# Side-chain changes in a minibinder for ribosomal protein uL10

## The starting design

The starting design was a 63-residue minibinder with two helices, the first rich in charged residues and the second ending in a hydrophobic stretch. The model could not place it reliably on its target, the bacterial large ribosomal subunit protein uL10. All structures and binding outcomes described here were computed, and none was measured.

Target sequence: MVSQTRKNKENTVSKILEELNNSSAVFLVDLKGMNVKESVELRDRIRETSSKLRIVKNTLLGIALDQIGKKSLVKDLLFGPTAVLFVQGDISAAAKVLKTSLKEFEKGTIKGGFIENKALSAIEVEALADIPPKEVLLSKVLYLLQSPLSRFAGVLGAVPRDFMYALQALRDKKEAS

Starting binder sequence: SDEEKRRRIREDTREAMAVMRRMRRIIRRLERGEDEEESMRELRRAARRLERLLILIMVLILV

The predicted pose of the binder on its target:
């Protein structure tokens, strides 16, 4: 027979799983030293980026992550106080709000995180705040890989336009019939 | 390390290029009017995958 305490833990894990399934990225943060006013303000700022911040017990987070096969990405970070930023909006915006808020409050540290199946260190999460526009990103990638920039950039640049044209053509075809 | 970082970049870029080639094929199917709903679903999934790969690559470059 499941006790009430175990039922509460199962409910908490289920909520964490729901948030994980809605998230495009996950950041783990230590909010040590942050007072109630600062914590509320941080949560509000993160909410404005369409993301959510939740303080979690490490064992329950570990159980939830294990169920989706992602515990290994952050297992070394599941020590001490943990808050999870569930990125459910723009990844760069959430990372920027997090980075600037912790700097402003002079409290808290980023532990790390992950995007899909790729682990991110604390420095890598901070770098997300500084992601330049897609076109600049593409140019930097091509340069580092020493590939023919014109062909690769043309393929990537053409895809968004072709995608939009295809959507418009499909919509126009439906309306004509 | 620098070698591991470069390996990760190479792997993610190779995958990104594969995704872009797949998206071009899907778009050509849509232009011909073939399998429209399935093609739109595939294209949406591919676009989300490409965006995330570009973000991962950029993070490795910035660090």
């Amino acid at each position: 027979m499941v006790s009430q305490t175990r039922k509460n833990k199962e409910n908490t894990v289920s909520k964490i799983l729901e948030e994980l399934n809605n998230s495009s990225a996950v950041f783990l943060v230590d909010l040590k030293g942050m007072n109630v006013k600062e914590s509320v303000e941080l949560r509000d700022r993160i909410r404005e980026t369409s993301s959510k911040l939740r303080i979690v017990k490490n064992t329950l987070l570990g159980i939830a992550l294990d169920q989706i096969g992602k515990k290994s990405l952050v297992k070394d970070l599941l020590f001490g106080p943990t808050a999870v930023l569930f990125v459910q909006g723009d990844i760069s915006a959430a990372a920027k709000v997090l980075k600037t808020s912790l700097k402003e409050f002079e409290k808290g540290t980023i532990k790390g995180g992950f995007i899909e199946n790729k682990a991110l260190s604390a420095i890598e999460v901070e770098a997300l705040a500084d992601i330049p526009p897609k076109e600049v990103l593409l140019s930097k990638v091509l340069y580092l890989l020493q590939s023919p920039l014109s062909r690769f950039a043309g393929v990537l640049g053409a895809v968004p336009r072709d995608f939009m044209y295809a959507l418009q053509a499909l919509r126009d075809k439906k309306e004509a019939s | 390390s620098d070698e591991e970082k470069r390996r990760r970049i190479r792997e993610d870029t190779r995958e990104a290029m594969a995704v872009m080639r797949r998206m071009r094929r899907i778009i050509r199917r849509l232009e011909r009017g073939e399998d429209e709903e399935e093609s739109m679903r595939e294209l949406r999934r591919a676009a989300r995958r490409l965006e995330r790969l570009l973000i991962l690559i950029m993070v490795l470059i910035l660090v």

At each step, a script made one or more mutations in the running best and compared the variant with it. Mutated positions always belong to the binder.

## From helix 1 into helix 2

In step 1, A16F left the binder's predicted hold on the target as it was. An aromatic ring in place of a methyl group added hydrophobic surface to helix 1, but the binder still had no dependable placement. The mutation was not kept.

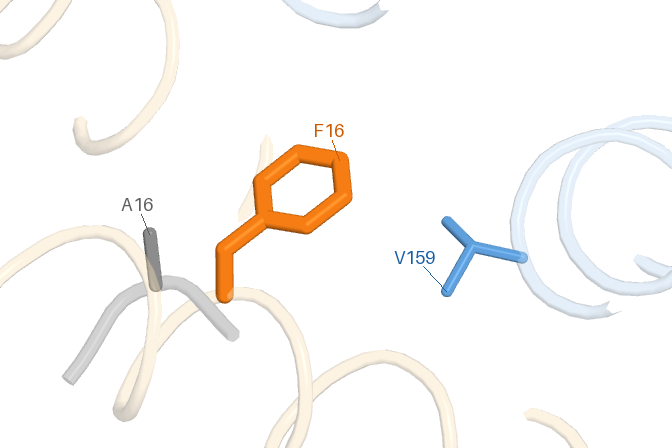
A16F is shown with target V159, with the old side chain in gray, the new one in orange and target residues in blue. Only one of the repeated predictions is pictured each time, with dashes for its possible hydrogen bonds; the text counts only contacts that most of the models share.

After I27P in step 2, modelled binding moved neither up nor down. Proline tends to disrupt a helix, here helix 1, but with neither version convincingly docked there may have been little to lose. I27 stayed.

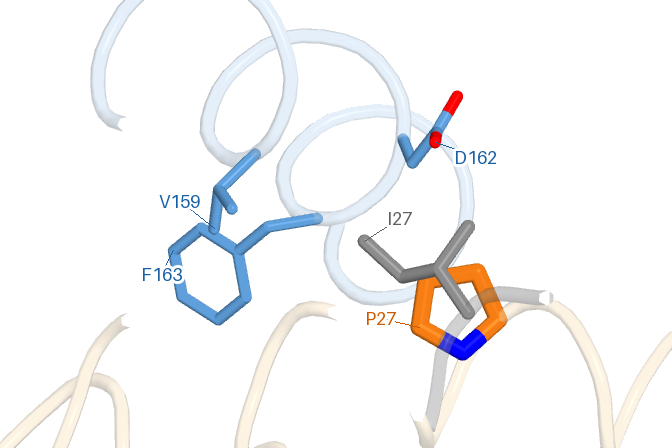
I27P is shown with target V159, D162 and F163.

The step 3 variant, carrying L30Y, matched the running best in predicted binding. A larger, more polar side chain late in helix 1 left the docking unresolved, and it was set aside.

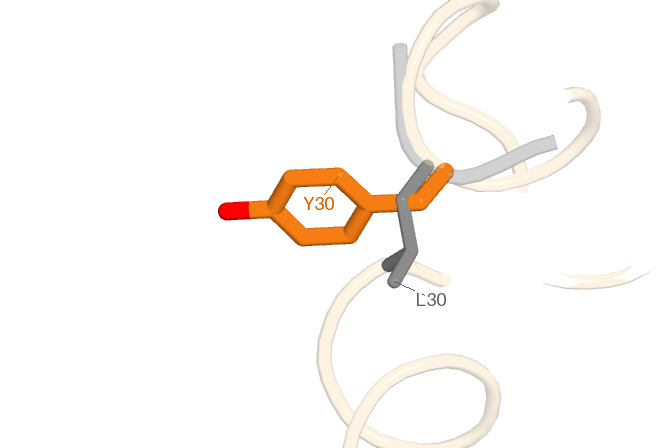
L30Y is shown with the old binder laid onto the new pose and no target residue near enough to draw.

Step 4 tested R24F, and the computed call was neutral. Trading a positive charge on helix 1 for an aromatic ring produced no credible complex, so R24 remained.

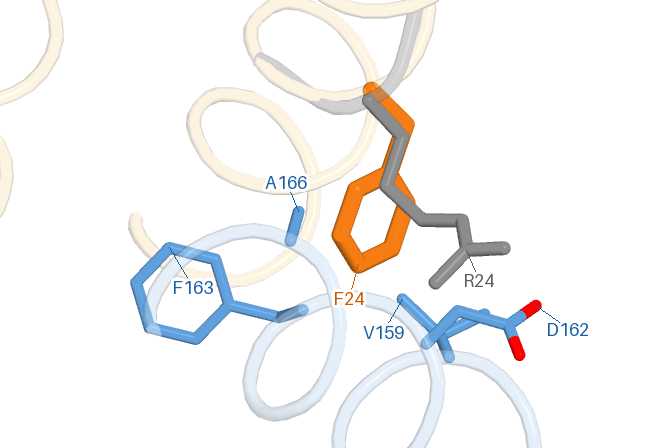
R24F is shown with target V159, D162, F163 and A166, the old binder laid onto the new pose.

Step 5 introduced I27H/M40V, and the predicted outcome was no change. Neither helix found a definite site with a polar ring in helix 1 and a shorter, branched side chain in helix 2. The starting design remained the running best.

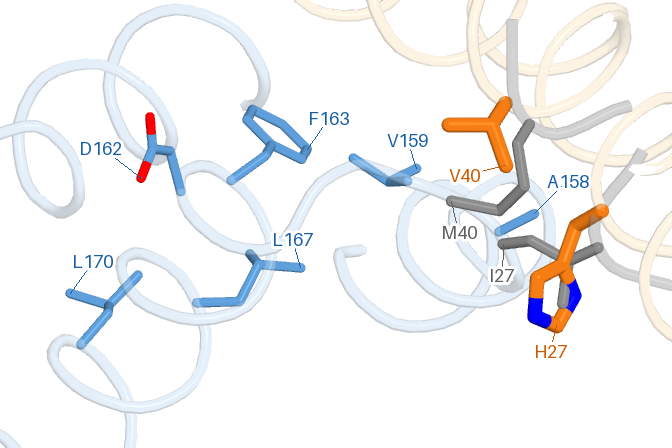
I27H/M40V is shown with target residues including V159, D162, F163 and L167.

## Helix 2 and the ends of the chain

With R49H/E51I, in step 6, the binder was predicted to bind more tightly than the running best. It now took up a defined position, with I51 of helix 2 resting against target L137 and L138, and H49 grazing target E116. A glutamate would be costly to bury against these leucines, whereas isoleucine suits them. E51I was thus the more plausible cause, although it was never tested alone. Both mutations were carried forward.

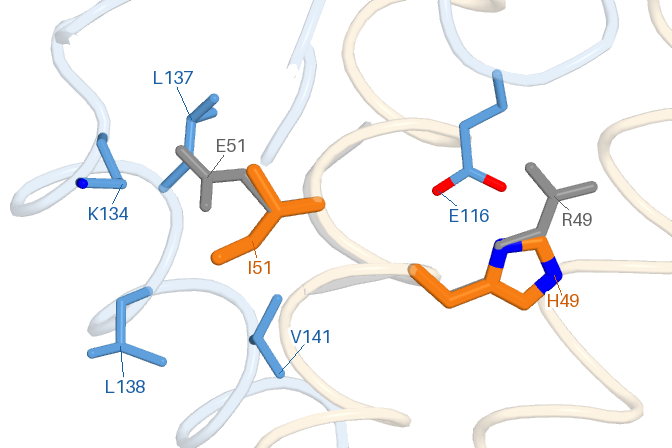
R49H/E51I is shown with target E116, K134, L137, L138 and V141, the old binder laid onto the new pose.

In step 7, I55W/M58R left the predicted hold much looser. On helix 2, I55 had lain against target L137, and M58 against target I131 and P132, but the variant could no longer be docked reliably. A bulky ring and a positive charge may each have been a poor match for this nonpolar patch. The pair was discarded.

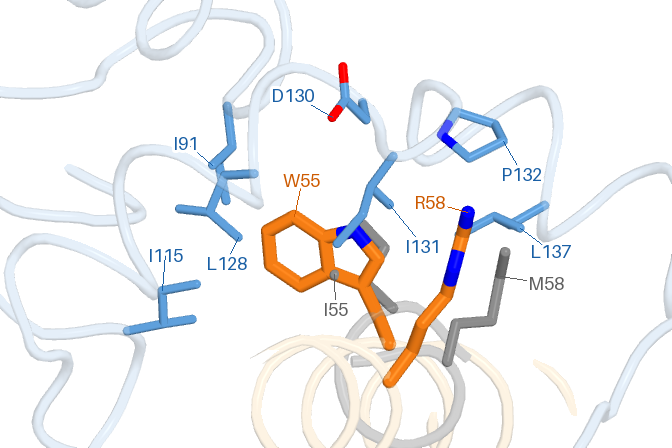
I55W/M58R is shown with target residues including I91, I131, P132 and L137.

After R10V/I51F in step 8, modelled binding moved downward. R10, in helix 1, had made no lasting contact, while I51 had met target L137 and L138. The placement became uncertain, perhaps because a rigid ring fitted those leucines less well than isoleucine, though an indirect effect of R10V was not excluded. Neither was kept.

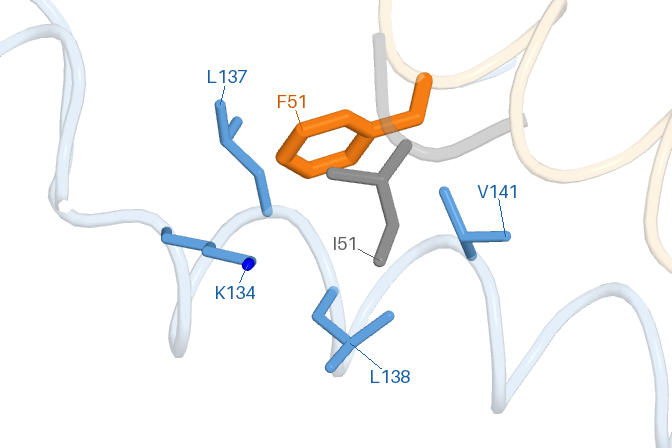
I51F is shown with target K134, L137, L138 and V141.

The step 9 variant, carrying H49Y/V59R/L60I in helix 2, underperformed the running best in predicted binding. V59 had nestled among target E124, L128 and I131, while H49 and L60 had only brushed target E116 and E124, respectively. No clear docking remained. Forcing arginine into the largely hydrophobic site of V59 seemed the likeliest fault, but the three effects could not be separated, and all were dropped.

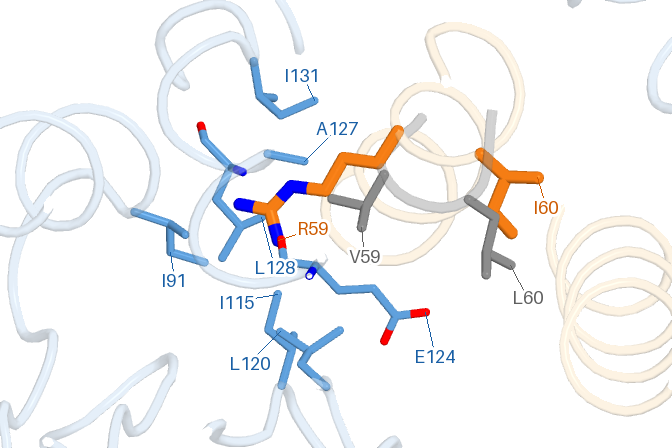
V59R/L60I is shown with target residues including E124, L128 and I131, the variant laid onto the earlier pose.

Step 10 tested R6I, and the computed call was neutral. Near the start of helix 1, neither arginine nor isoleucine engaged the target consistently, so the added hydrophobic surface apparently had no partner. R6 was retained.

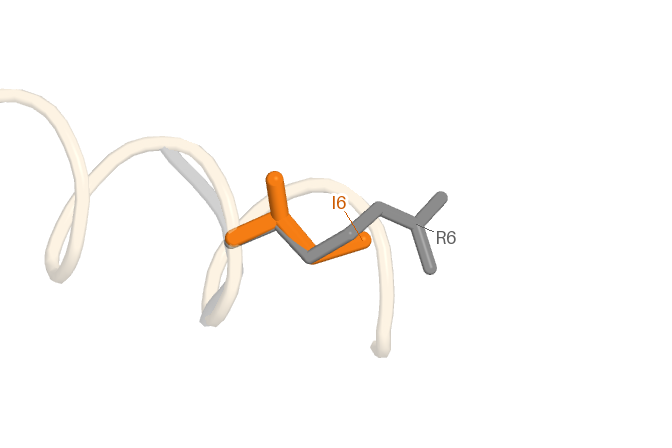
R6I is shown with the old binder laid onto the new pose and no target residue within drawing distance.

Step 11 introduced I55W/L56I, and the predicted outcome was a decline. I55 had contacted target L137, and L56 had lain on target strand residues I115 and K118; the variant had no trustworthy placement. This second setback involving W55 suggested that the site had too little room, although branching closer to the backbone at position 56 may also have mattered. The running best stood.

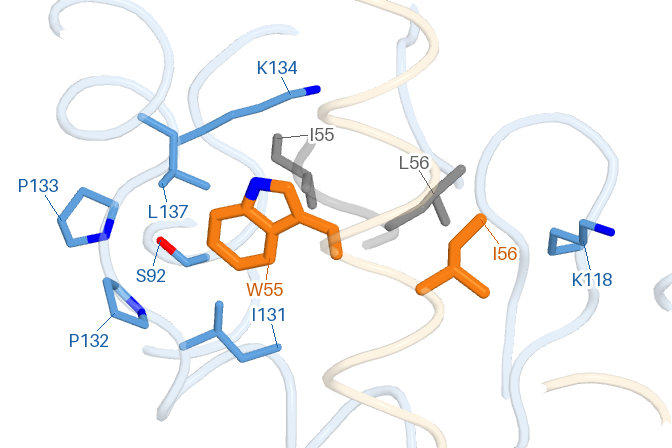
I55W/L56I is shown with target residues including K118, I131, P132 and L137.

With R24E/L56E, in step 12, the binder was expected to bind more loosely than the running best. R24 had hydrogen-bonded to the backbone of target L144, and L56 had covered target I115 and K118. The defined docking was lost. Glutamate cannot donate a hydrogen bond as arginine does, and at position 56 it would put a charge against I115, which the nearby lysine might not offset. Both were rejected.

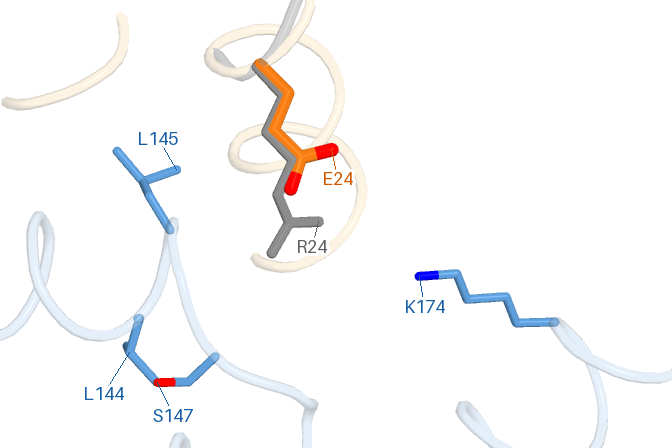
R24E is shown with target L144, L145, S147 and K174, the variant laid onto the earlier pose.

In step 13, L60K/V63M left the predicted hold looser. L60 had been at the fringe of target E124, and V63, in the binder's tail, had sat against target I123 and E124. Although lysine might have paired with that glutamate, the model no longer settled on a position. The contacts did not reveal why, and the variant was dropped.

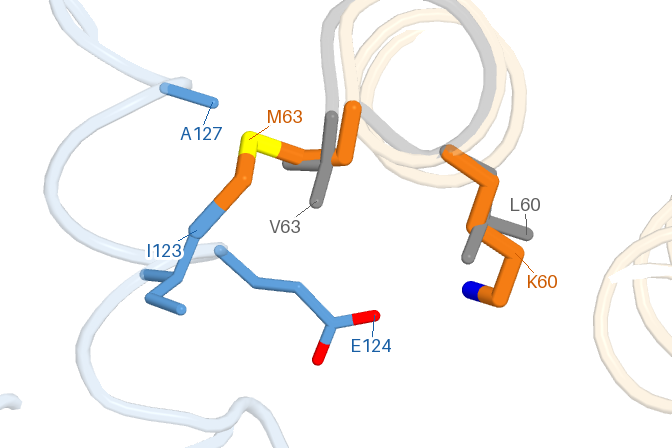
L60K/V63M is shown with target I123, E124 and A127.

After I9Q/I55L in step 14, modelled binding moved downward and the docking became unreliable. I9, in helix 1, had had no regular target partner, whereas I55 had touched target L137. Leucine is as large and nonpolar as isoleucine, so the site may have been sensitive to shape, consistent with the tryptophan variants. Alternatively, I9Q may have disturbed the binder's own fold. Both isoleucines were retained.

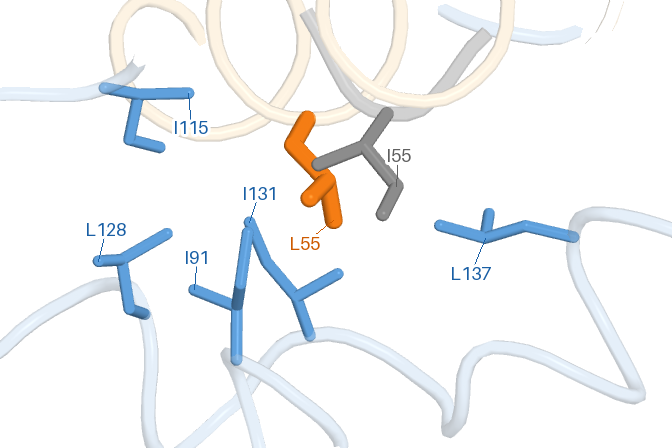
I55L is shown with target I91, I115, L128, I131 and L137.

## Central helix 1 and positions along helix 2

The step 15 variant, carrying M20L, outperformed the running best in predicted binding. In helix 1, M20 had reached target L144 and L145, while L20 contacted only L145, so the gain did not come from a wider reach. Leucine is less flexible than methionine and favors helices, which may have steadied this hydrophobic contact. M20L was carried forward.

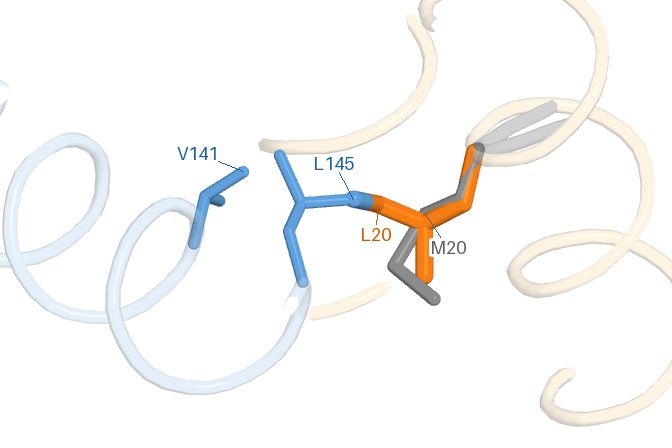
M20L is shown with target V141 and L145, the old binder laid onto the new pose.

Step 16 tested E11K/D12Q/L20Y, and the computed call was strongly unfavorable. E11 and D12 of helix 1 had both formed salt bridges with target K118, and L20 had leaned on target L145. The variant lacked any convincing placement. Reversing one charge and removing the other probably turned attraction to K118 into repulsion, and tyrosine may have been too bulky beside L145. None of the three was kept.

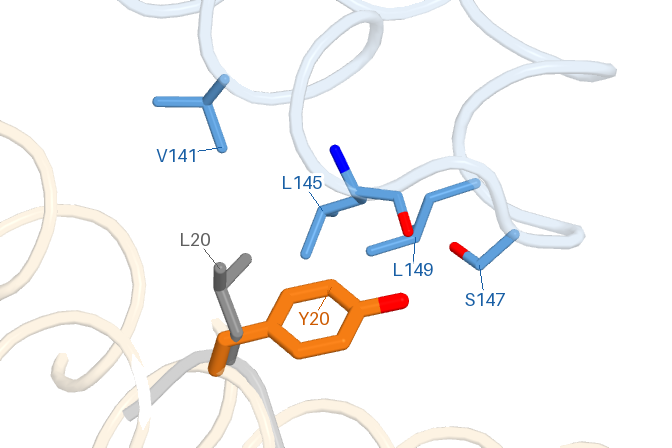
L20Y is shown with target V141, L145, S147 and L149, the variant laid onto the earlier pose.

Step 17 introduced R52N/M58L in helix 2, and the predicted outcome was an improvement. R52 had contacted target S24, I115 and E116, forming a salt bridge with the last. The shorter N52 kept I115 and E116 and made a hydrogen bond to E116, as binder H49 now did too. L58 retained target I131 but gave up methionine's contacts with target P132 and L137. Compact side chains may have seated the helix better, though neither mutation could be credited alone. Both were carried forward.

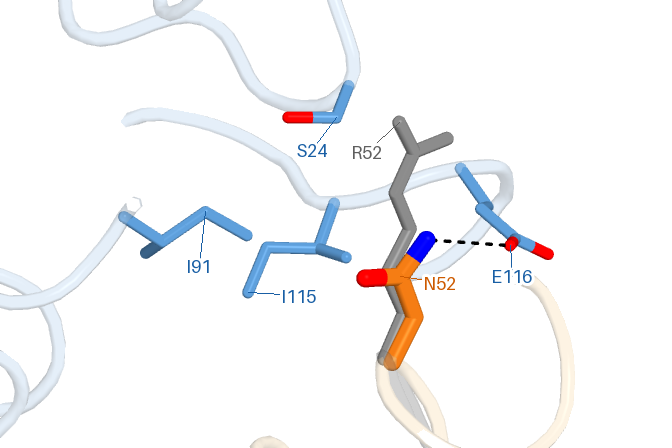
R52N is shown with target S24, I91, I115 and E116, the old binder laid onto the new pose.

With D12N/A16F/L50A, in step 18, the binder was predicted to bind more tightly than the running best. N12 replaced the salt bridge to target K118 with a hydrogen bond. F16 reached target V141 and L144, where alanine had made no stable contact, and A50 in helix 2 still touched V141. The binder shifted, bringing its H49 against target E116 and its L54 against target L137, while its I27 left target L145.

The smaller residue at position 50 may have made room for the ring, but the individual effects were not isolated. A16F had made no difference in step 1, which suggested that its value depended on the surrounding design. All three were carried forward.

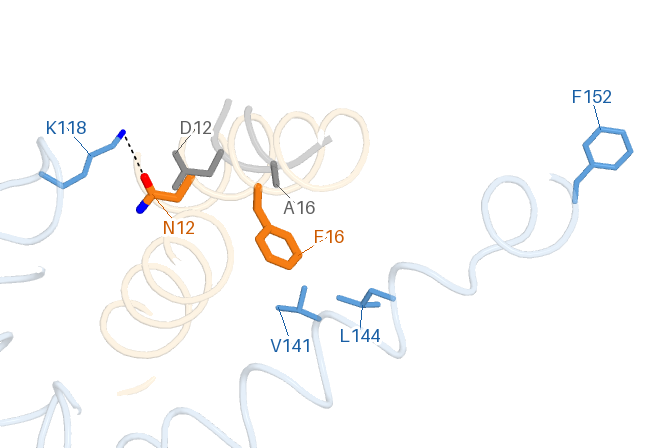
D12N/A16F is shown with target K118, V141, L144 and F152.

In step 19, L20F/R24Y left the predicted hold looser, although the binder stayed docked. F20 contacted target L144 and L145, as L20 by then did. Y24 lost arginine's hydrogen bond to the target L144 backbone and only skimmed target L145 and V155, while binder A50 parted from target V141. The missing bond, or the bulk of the two rings on helix 1, could have explained the decline. The variant was not kept.

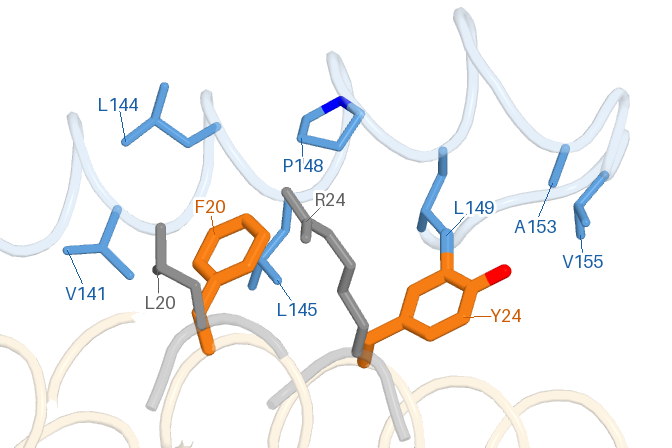
L20F/R24Y is shown with target residues including V141, L144, L145 and V155.

## The resulting complex

The best design overall came from step 18 and carried D12N/A16F/M20L/R49H/L50A/E51I/R52N/M58L. Its interface was modelled with confidence, and its predicted binding was far better than that of the starting design.

Final binder sequence: SDEEKRRRIRENTREFMAVLRRMRRIIRRLERGEDEEESMRELRRAARHAINLLILILVLILV

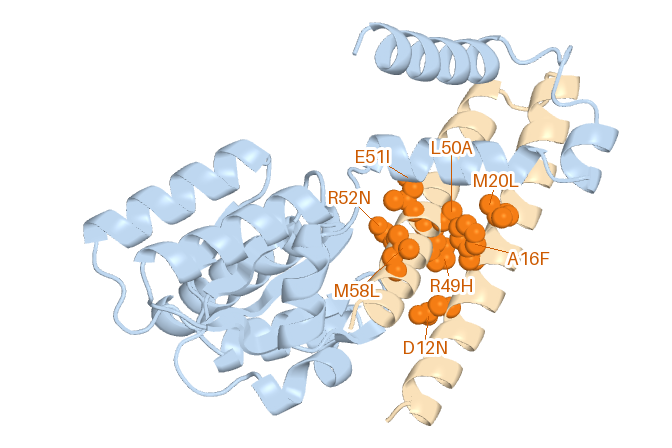
The whole final complex is shown with the target in pale blue, the binder in pale orange and the side chains that differ from the start as orange spheres.

## What the target wants from a binder

The predictions favored hydrophobic coverage of the target helix from L137 to L145. Binder I51 and L54 met L137, with I51 also reaching L138, while F16, L20, M23 and A50 together covered V141, L144 and L145. Leucine was preferred to methionine at position 20, the only gain traced to a single mutation, and a large residue at 16 was favored in combination with a small one at 50.

The neighboring target surface was best served by medium or small aliphatic side chains. Binder I55 lay against target I91, I131 and L137, L56 against I115, K118 and L120, and L58 against I131. Binder V59 and V63 extended the interface to target L128, E124 and I123.

The favored polar residues each had a specific partner. Binder R8 formed a salt bridge with target E124, N12 and E15 engaged target K118, N52 and H49 met target E116, and R24 hydrogen-bonded to the target L144 backbone. Neutral amides served at positions 12 and 52, so not every salt bridge had to be preserved.

The predictions argued against charges at binder positions 56, 58 and 59, aromatic rings at 20, 51 and 55, loss of the arginine at 24, and a positive charge facing target K118. Even leucine for I55 appeared in a variant predicted to bind less well. These cautions all came from combined mutations, so they apply less firmly to any one residue.